Binding a mixed polar and nonpolar surface on 6-carboxy-5,6,7,8-tetrahydropterin synthase

How does a small protein cover greasy side chains without stranding the polar groups beside them? Burying nonpolar surface is favorable, but a charge or backbone amide stripped of water needs a new partner. This site on 6-carboxy-5,6,7,8-tetrahydropterin synthase from Bacteroidota presents both kinds of surface to a helical minibinder of 65 residues. All structures and outcomes here are computed predictions, with no binding measurements behind them.

Target sequence: MYSHHKVRVTKEFSFEMAHALEGYDGKCRNIHGHSYHLSVTIIGTPINNLNNPKNGMVMDFGDLKGIVERVVIEPLDHSLVLFEESEFKKGIKNCSGQLVVFKPYNPTCENLIIDFARQIRFALPGGAQLHSLKLRETQTGYAEWHASDNGT

Starting binder: MSELAKEVIKVVEKEKADPELAEALKKLIREGRFDAPKSLTAKFLFIFYANGLITAEEFEELLER

Computed backbone of the complex, before any changes:
Amino acid sequence: MYSHHKVRVTKEFSFEMAHALEGYDGKCRNIHGHSYHLSVTIIGTPINNLNNPKNGMVMDFGDLKGIVERVVIEPLDHSLVLFEESEFKKGIKNCSGQLVVFKPYNPTCENLIIDFARQIRFALPGGAQLHSLKLRETQTGYAEWHASDNGT
Amino acid sequence: MSELAKEVIKVVEKEKADPELAEALKKLIREGRFDAPKSLTAKFLFIFYANGLITAEEFEELLER
């Protein structure tokens, strides 16, 4: 086995989420909901250690699933995500339940994927390296975040 | 216990909402300002219904918009 080879492994996730974009100047200033699709790609050399129960893996897909579900999916699935300084805050100001999530940024696809990259990188075990994320917001639109673009 | 009752219990134990959220979202839906897949809208409305914040009649009305 060539243990020096780098391999990318990807796990895909979906969740549904509504958001409103503060200061949006397009046709729609409404709350929008989407079925998001997130691809999470880890890069590394397969483990080469017969005493390791993960021998031959770059990363166990079950472990990756658990991390992404905890830091991305569970907090956001079936939620309304709003900028904490948005006009909607006035009408929903006392809501602290799981249904409304306030973010310190305008929750665009771009800002969401940046936030996801930060949270996933912090939660990954040592030796696992986040290569890239792809967050599809609509059938025709997605954002990508790549570690190589960001010095990480 | 009926399947509906089991689903209501699961939602109440997992997803909580308050009256202000329910009233704000009802207003947005009636005004055509909540643009989401019907599956997502139905889940919000079911959470409100399960928490006693909307009636079954309101659930049906709002989902059909």
């Amino acid at each position: 086995m060539y243990s020096h080879h780098k391999v990318r492994v990807t796990k895909e996730f979906s969740f549904e989420m509504a958001h409103a974009l503060e200061g949006y100047d397009g046709k729609c200033r409404n709350i929008h909901g989407h079925s998001y699709h997130l691809s999470v790609t880890i890069i590394g050399t397969p483990i080469n250690n017969l005493n390791n129960p993960k021998n031959g893996m770059v990363m166990d897909f079950g472990d990756l699933k658990g991390i992404v579900e905890r830091v991305v999916i569970e907090p956001l699935d079936h939620s309304l995500v709003l900028f904490e300084e948005s006009e909607f805050k006035k009408g929903i100001k006392n809501c602290s339940g799981q249904l409304v999530v306030f973010k310190p940024y305008n929750p665009t696809c771009e800002n969401l994927i940046i936030d996801f990259a930060r949270q996933i990188r912090f939660a990954l075990p040592g030796g696992a390296q986040l290569h890239s994320l792809k967050l599809r917001e609509t059938q025709t639109g997605y954002a990508e975040w790549h570690a190589s673009d960001n010095g990480t | 216990m009926s399947e509906l009752a089991k689903e209501v219990i699961k939602v109440v134990e997992k997803e909580k909402a308050d009256p202000e959220l329910a009233e704000a979202l009802k207003k947005l839906i009636r005004e055509g300002r909540f643009d989401a897949p019907k599956s997502l809208t139905a889940k919000f409305l079911f959470i409100f219904y399960a928490n006693g914040l909307i009636t079954a009649e309101e659930f049906e009305e709002l989902l059909e918009r």

Mutations are always in the binder. Each design is made from, and compared with, the working design, meaning the best so far.

1. What do D18F, L21N and A36P do together? Binder D18 touches target C95, L21 lies against target I92, L99 and V100, and A36 meets target G33. Computed binding goes down, and no reliable pose emerges. Asparagine plausibly suits that greasy patch poorly, though the three mutations cannot be separated here.

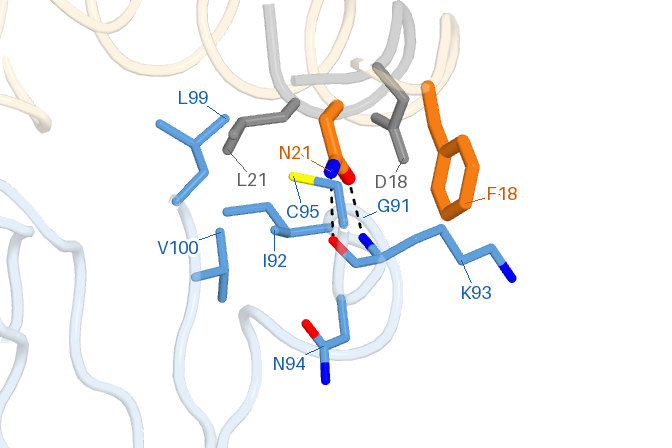
L21N and D18F near target I92, C95, L99 and V100, with old side chains in gray, new ones in orange and target residues in blue. Dashes in these pictures mark polar contacts in a single prediction; the text follows the consensus of the predictions, so the two can differ.

2. What about A24Y and L25M, in the second helix? A24 has no lasting target contact, and L25 only grazes target I31. Computed binding holds about level, so the starting design stays. Y24 reaches target I31 and F88, and M25 rests on I31, but binder L21 loses target I92 and L99. The gains and losses may cancel.

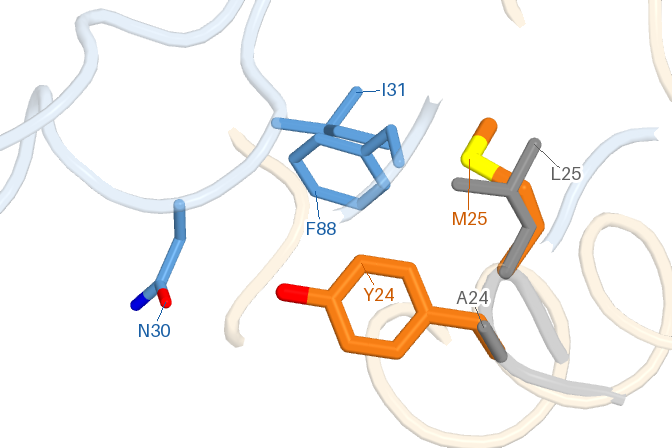
A24Y and L25M beside target N30, I31 and F88.

3. How does the binder respond to R33Y and S39G? R33 touches target N30 and pairs backbone to backbone with target I31, while S39 hydrogen-bonds to target E16. The design is inferior by the score and has no dependable pose. Glycine removes the bonding hydroxyl and tends to loosen helices, and tyrosine may be a poor substitute for flexible arginine.

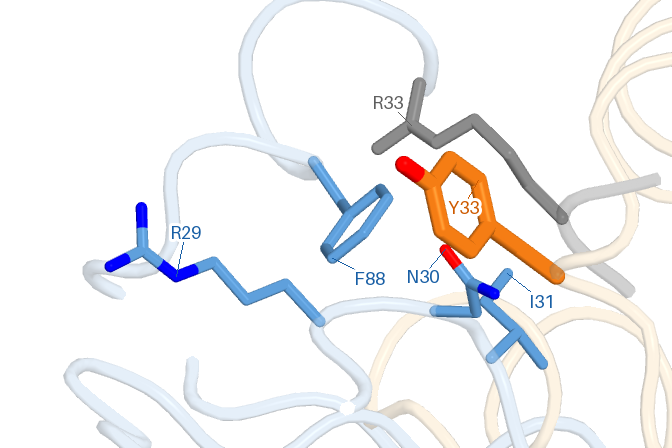
R33Y with target R29, N30, I31 and F88.

4. Where do E3K, A24I and A36P lead? Neither E3 nor A24 steadily touches the target, and A36 meets target G33. Computed binding goes up, and this becomes the working design. I24 lies against target F88 and P36 against target A18, while K3 makes no steady contact. Added nonpolar contact and a stiffer loop could both contribute. Evidently A36P, also present in design 1, can be accommodated.

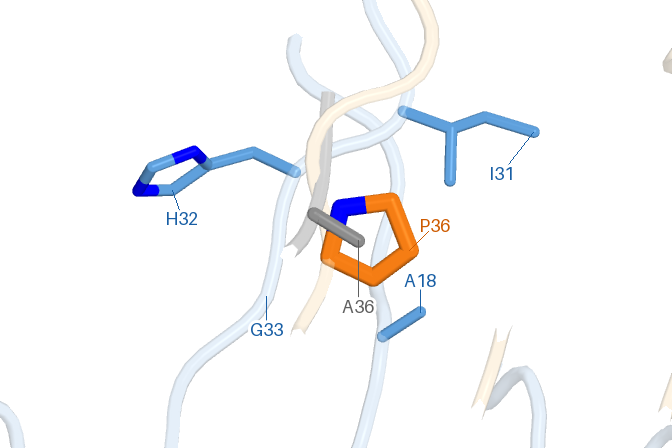
A36P among target A18, I31, H32 and G33.

5. What follows from E15L with I24M? E15 hydrogen-bonds to target S96, and I24 rests on target F88. Computed binding goes down sharply, leaving the pose uncertain. Leucine's side chain cannot make that hydrogen bond, which is one possible cause, although methionine may contribute too.

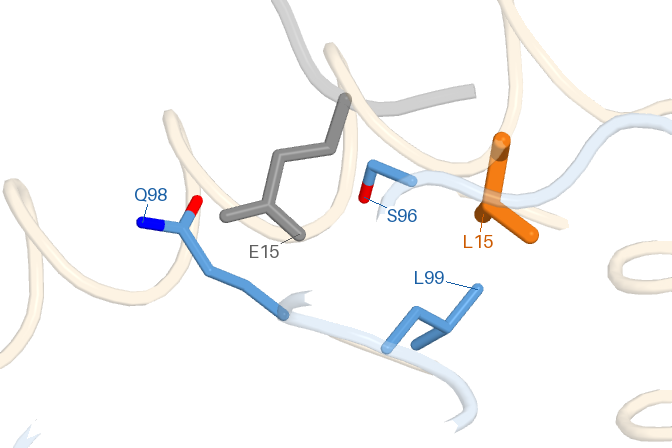
E15L near target S96, Q98 and L99.

6. And with E15R and D18V? Alongside E15's bond to target S96, D18 now touches target I92 and hydrogen-bonds to the backbone of target K93 and N94. This design is far inferior by the score, without a trustworthy pose. Neither arginine nor valine offers a side-chain acceptor, so the loop probably loses its polar anchors.

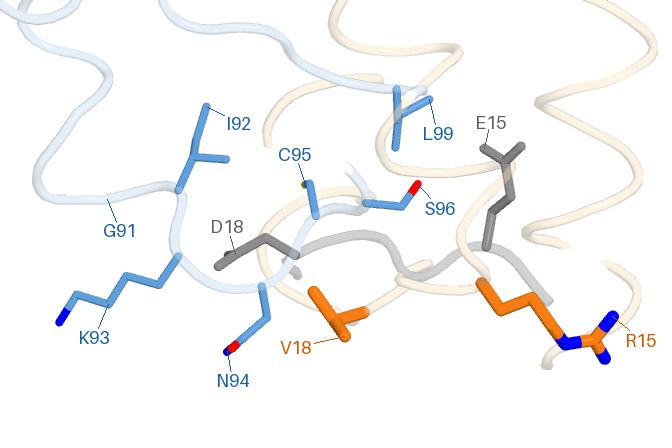
D18V and E15R beside the target stretch from G91 to S96.

7. What happens with D18S, L40I and K43F? D18 holds the target backbone at K93 and N94, and L40 covers target M17, A18 and H78. K43 touches target H78 and hydrogen-bonds to the backbone of H78 and Q98. Computed binding goes down steeply, and the binder finds no clear placement. Phenylalanine may be too bulky here, or serine too short, and isoleucine also changes the packing shape.

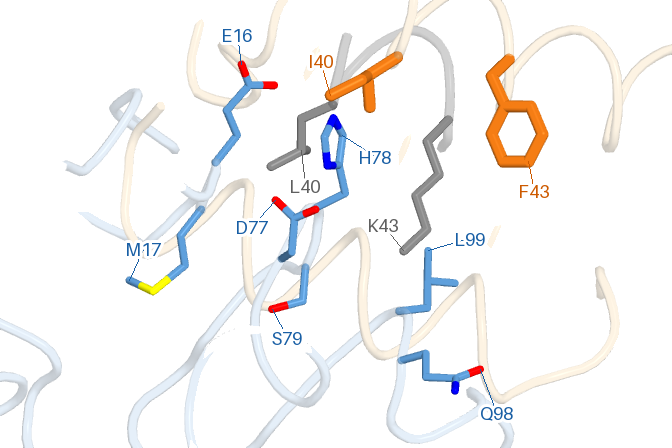
K43F and L40I near target M17, H78, S79 and Q98.

8. What is the effect of A17G, L28N and P37N? A17 brushes target N94, C95 and L99, L28 sits on target I31, and P37 meets target E16, G33 and H34. The result is much inferior by the score, with its pose unresolved. The likely costs are two looser loops and a polar amide where a nonpolar contact was.

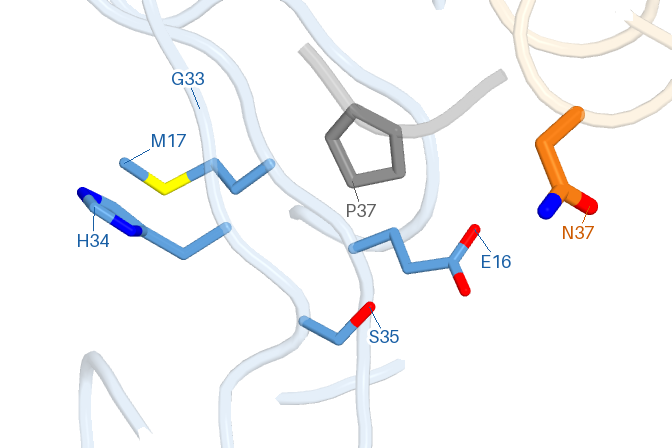
P37N beside target E16, G33 and H34.

9. How do E20F, L40I and F44I fare? E20 touches target G91, L40 covers target M17, A18 and H78, and F44 spans target S79, L80 and L99. Computed binding goes down a long way, and no convincing pose remains. Isoleucine may not fill the space of the ring at 44. L40I appears in design 7 as well, but never alone, so its share is unknown.

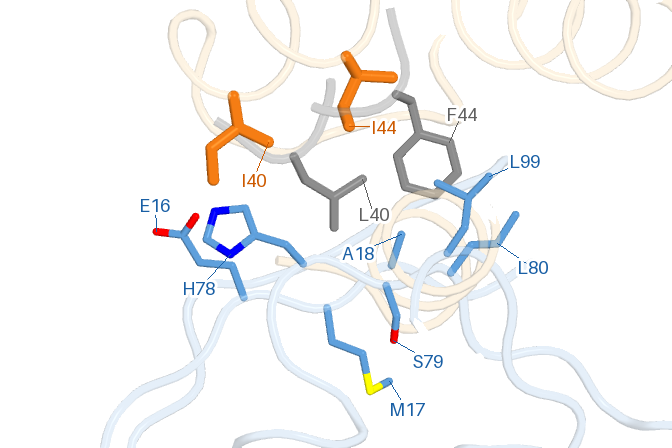
L40I and F44I with target M17, H78, S79, L80 and L99.

10. What of V11S and F46L, where neither original residue keeps a target contact? Computed binding goes up, and both pass into the working design. The new side chains make no steady contact either, although binder L21 regains target L99. The contacts do little to explain this result, and a small shift in helix packing is only a guess.

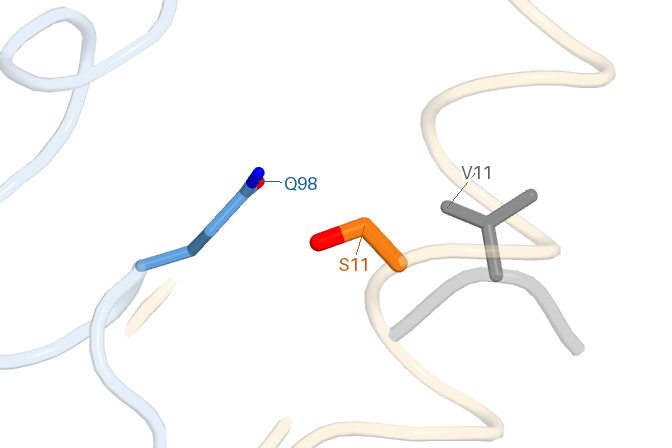
V11S with target Q98.

11. What comes of A17N, L21E and L25H? A17 skims target N94, C95 and L99, L21 lies on target I92, C95 and L99, and L25 grazes target I31. By the score the design is greatly inferior, and its placement is unreliable. All three become more polar, and burying a glutamate at 21 looks especially costly, echoing the asparagine of design 1.

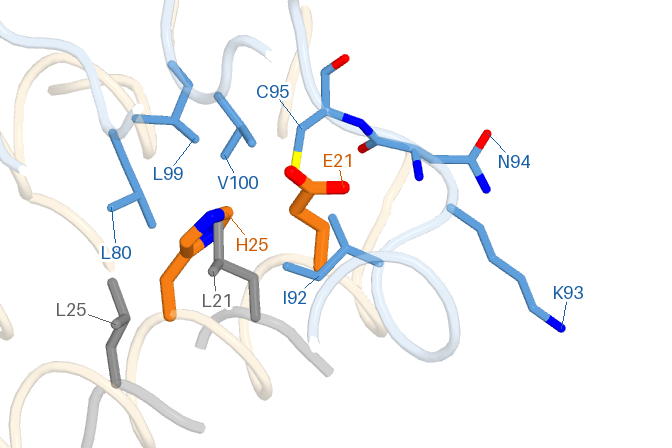
L21E and L25H near target L80, I92, C95, L99 and V100.

12. What do L25M, R33N and F44L produce? L25 grazes target I31, and F44 spans target S79, L80 and L99. R33 touches and hydrogen-bonds to target R29 and N30, and pairs with the I31 backbone. Computed binding goes down heavily, with no settled pose. Since design 2 tolerates L25M, suspicion falls on the shorter reach at 33 or the missing ring at 44.

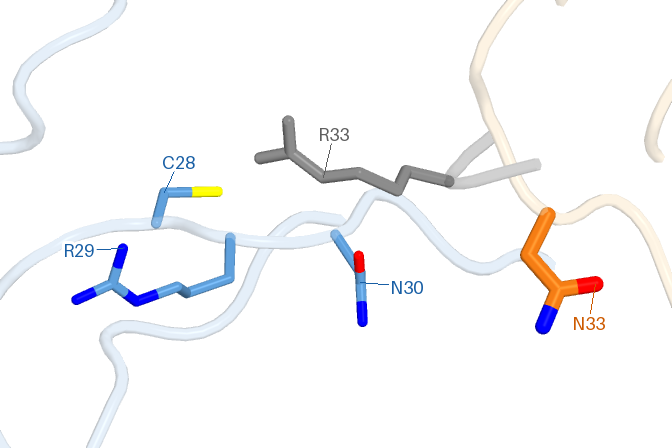
R33N beside target C28, R29 and N30.

13. What if L40V and I47V each trim away one carbon? L40 covers target M17, A18 and H78, and I47 touches target L99. The pair is superior by the score and joins the working design. V40 meets target E16 and H78, and V47 keeps L99. Binder L21 gains target V100 and I24 gains target G91, though E15 loses its bond to target S96. Smaller side chains may let the helices seat more comfortably.

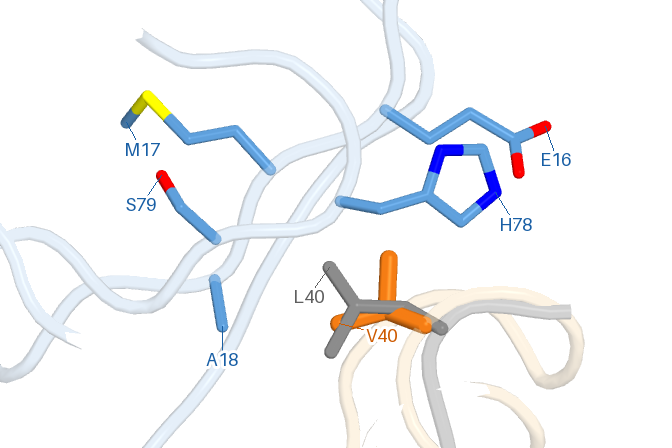
L40V among target E16, M17, A18, H78 and S79.

14. Where do E7K, A17P and L21F take us? E7 has no regular target partner, A17 brushes target L99, and L21 lies on target I92, L99 and V100. Computed binding is essentially unchanged, and the working design stands. K7 hydrogen-bonds to the backbone of target E74 and D77, P17 rests on L99, and F21 adds target C95 to leucine's contacts. Binder K3 also forms a salt bridge with target D77. A longer roster of contacts need not improve the prediction.

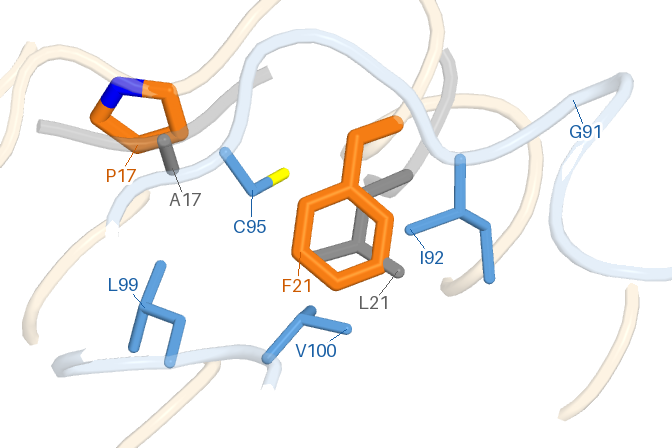
L21F and A17P with target I92, C95, L99 and V100.

15. Suppose E7K and A17P come with K43A instead? E7 again starts without a partner and A17 brushes target L99, while K43 now just leans on target H78. Computed binding goes up, and all three are carried forward. K7 hydrogen-bonds to the backbone of target D77 and Q98 and touches H78. A43 keeps H78, P17 only skims L99, and binder K3 and L4 engage target D77 and H78, respectively. Removing the long lysine at 43 may make room for the first helix, but keeping L21 also distinguishes this from design 14.

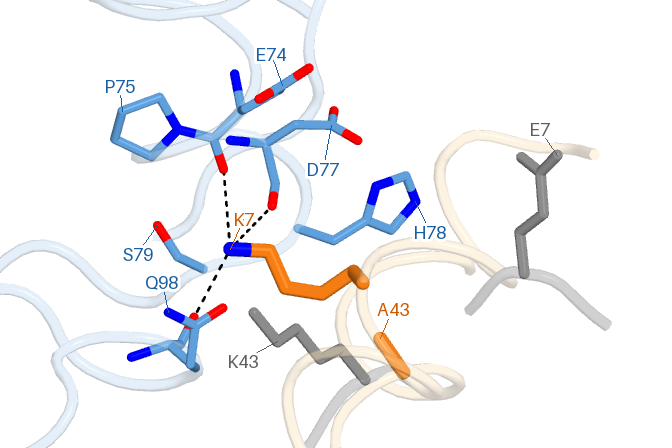
E7K and K43A around target D77, H78, S79 and Q98.

16. How do D35P and V47M play out? D35 forms a backbone hydrogen bond with target I31, and V47 touches target L99. The design is markedly inferior by the score and cannot be placed with confidence. Proline has no amide hydrogen and restricts the backbone, which could disrupt that pairing. Methionine may also crowd L99.

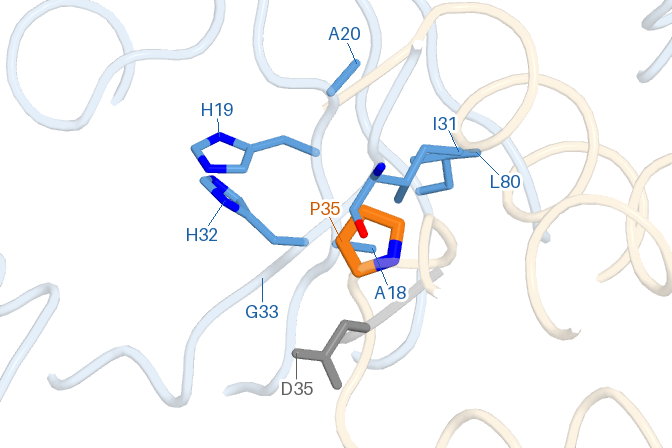
D35P near target I31, H32 and G33.

17. What about L4R with L21Y? L4 rests on target H78, and L21 on target I92 and V100. Computed binding goes down sharply. Both replacements keep those contacts, and R4 adds a salt bridge to target D77, yet binder K3 and K7 lose their interactions with D77. Arginine may displace the lysines, or tyrosine's hydroxyl may sit badly in a patch that tolerates phenylalanine.

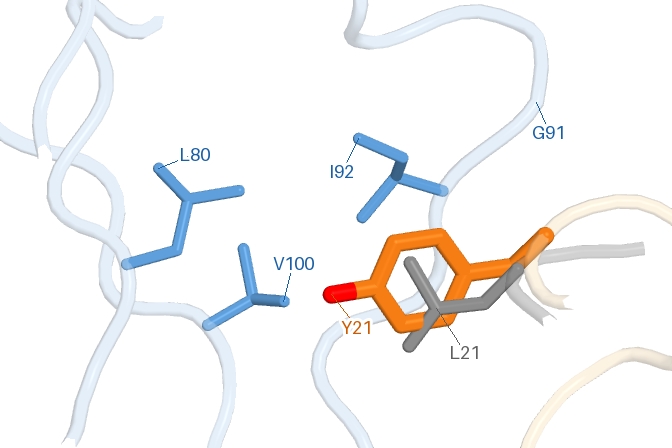
L21Y with target L80, G91, I92 and V100.

18. What results from K3H, F34W and V40F? K3 touches target D77 and hydrogen-bonds to the backbone of target S14. F34 lies on target I31, and V40 on target E16 and H78. By the score, this is inferior by a wide margin. H3 keeps D77 but loses the hydrogen bond, W34 keeps I31, and F40 adds target M17, A18 and S79. Binder R33, P36 and P37 each lose a contact, suggesting that the added bulk shifts their loop.

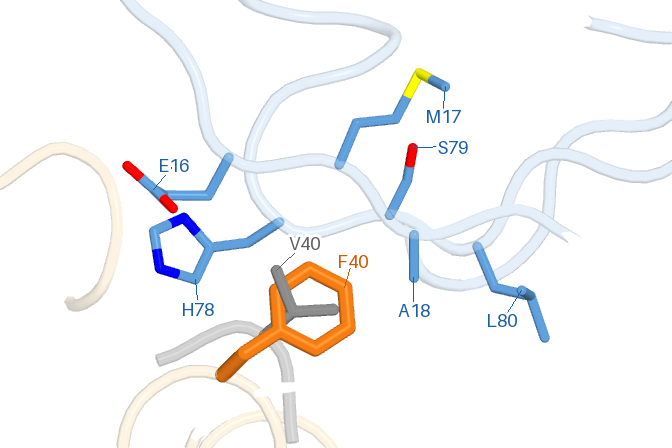
V40F among target E16, M17, A18, H78 and S79.

19. And what does V40F do alongside K7H? V40 touches target E16 and H78, while K7 bonds to the backbone of target D77 and Q98. Computed binding goes down a great deal. F40 spreads over the same residues as in design 18, and H7 bonds to the H78 backbone instead. Binder K3, L4 and P36 lose target D77, H78 and A18, respectively. The ring may wedge the partners apart, though both designs containing it also replace a lysine.

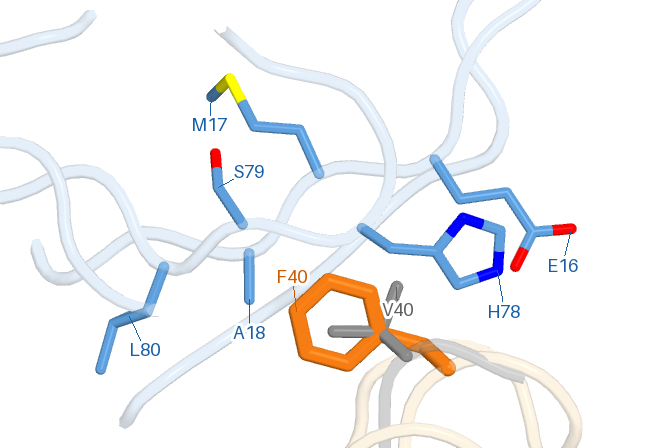
V40F, from the design with K7H, beside target E16, M17, H78 and S79.

Design 15 is the best overall, far superior to the start by the score and with a confidently predicted interface. It carries E3K, E7K, V11S, A17P, A24I, A36P, L40V, K43A, F46L and I47V.

Final binder: MSKLAKKVIKSVEKEKPDPELAEILKKLIREGRFDPPKSVTAAFLLVFYANGLITAEEFEELLER

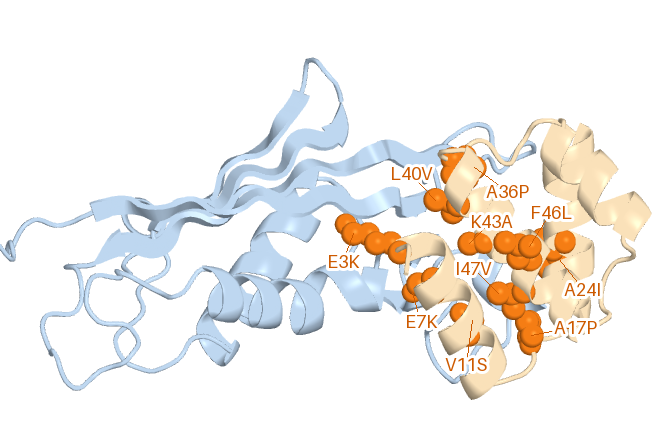
The whole final complex, with the target in pale blue, the binder in pale orange and side chains that differ from the start as orange spheres.

So what does this target want? Because the mutations come in groups, the preferences are inferences. The predictions favor nonpolar side chains at the center: binder L21 on target I92 and V100, I24 on target G91 and I92, L28 on target F88, and F44 across target S79, L80 and L99. They favor small ones beside these, with V40 and A43 against target H78 and V47 against target L99.

Around that center, they favor lysines at 3 and 7 reaching the target backbone near D77, with L4 on target H78, and acidic residues at 15 and 18 by target S96 and K93. Binder R33 and D35 pair with the backbone of target I31, F34 packs against it, and P36 and P37 fit against target A18, G33 and H34.

The predictions argue against polar groups at 21, bulky rings at 40 or 43, losing the ring at 44, shortening R33, and proline at 35. At this site they favor a close fit with satisfied polar groups over simply adding contacts.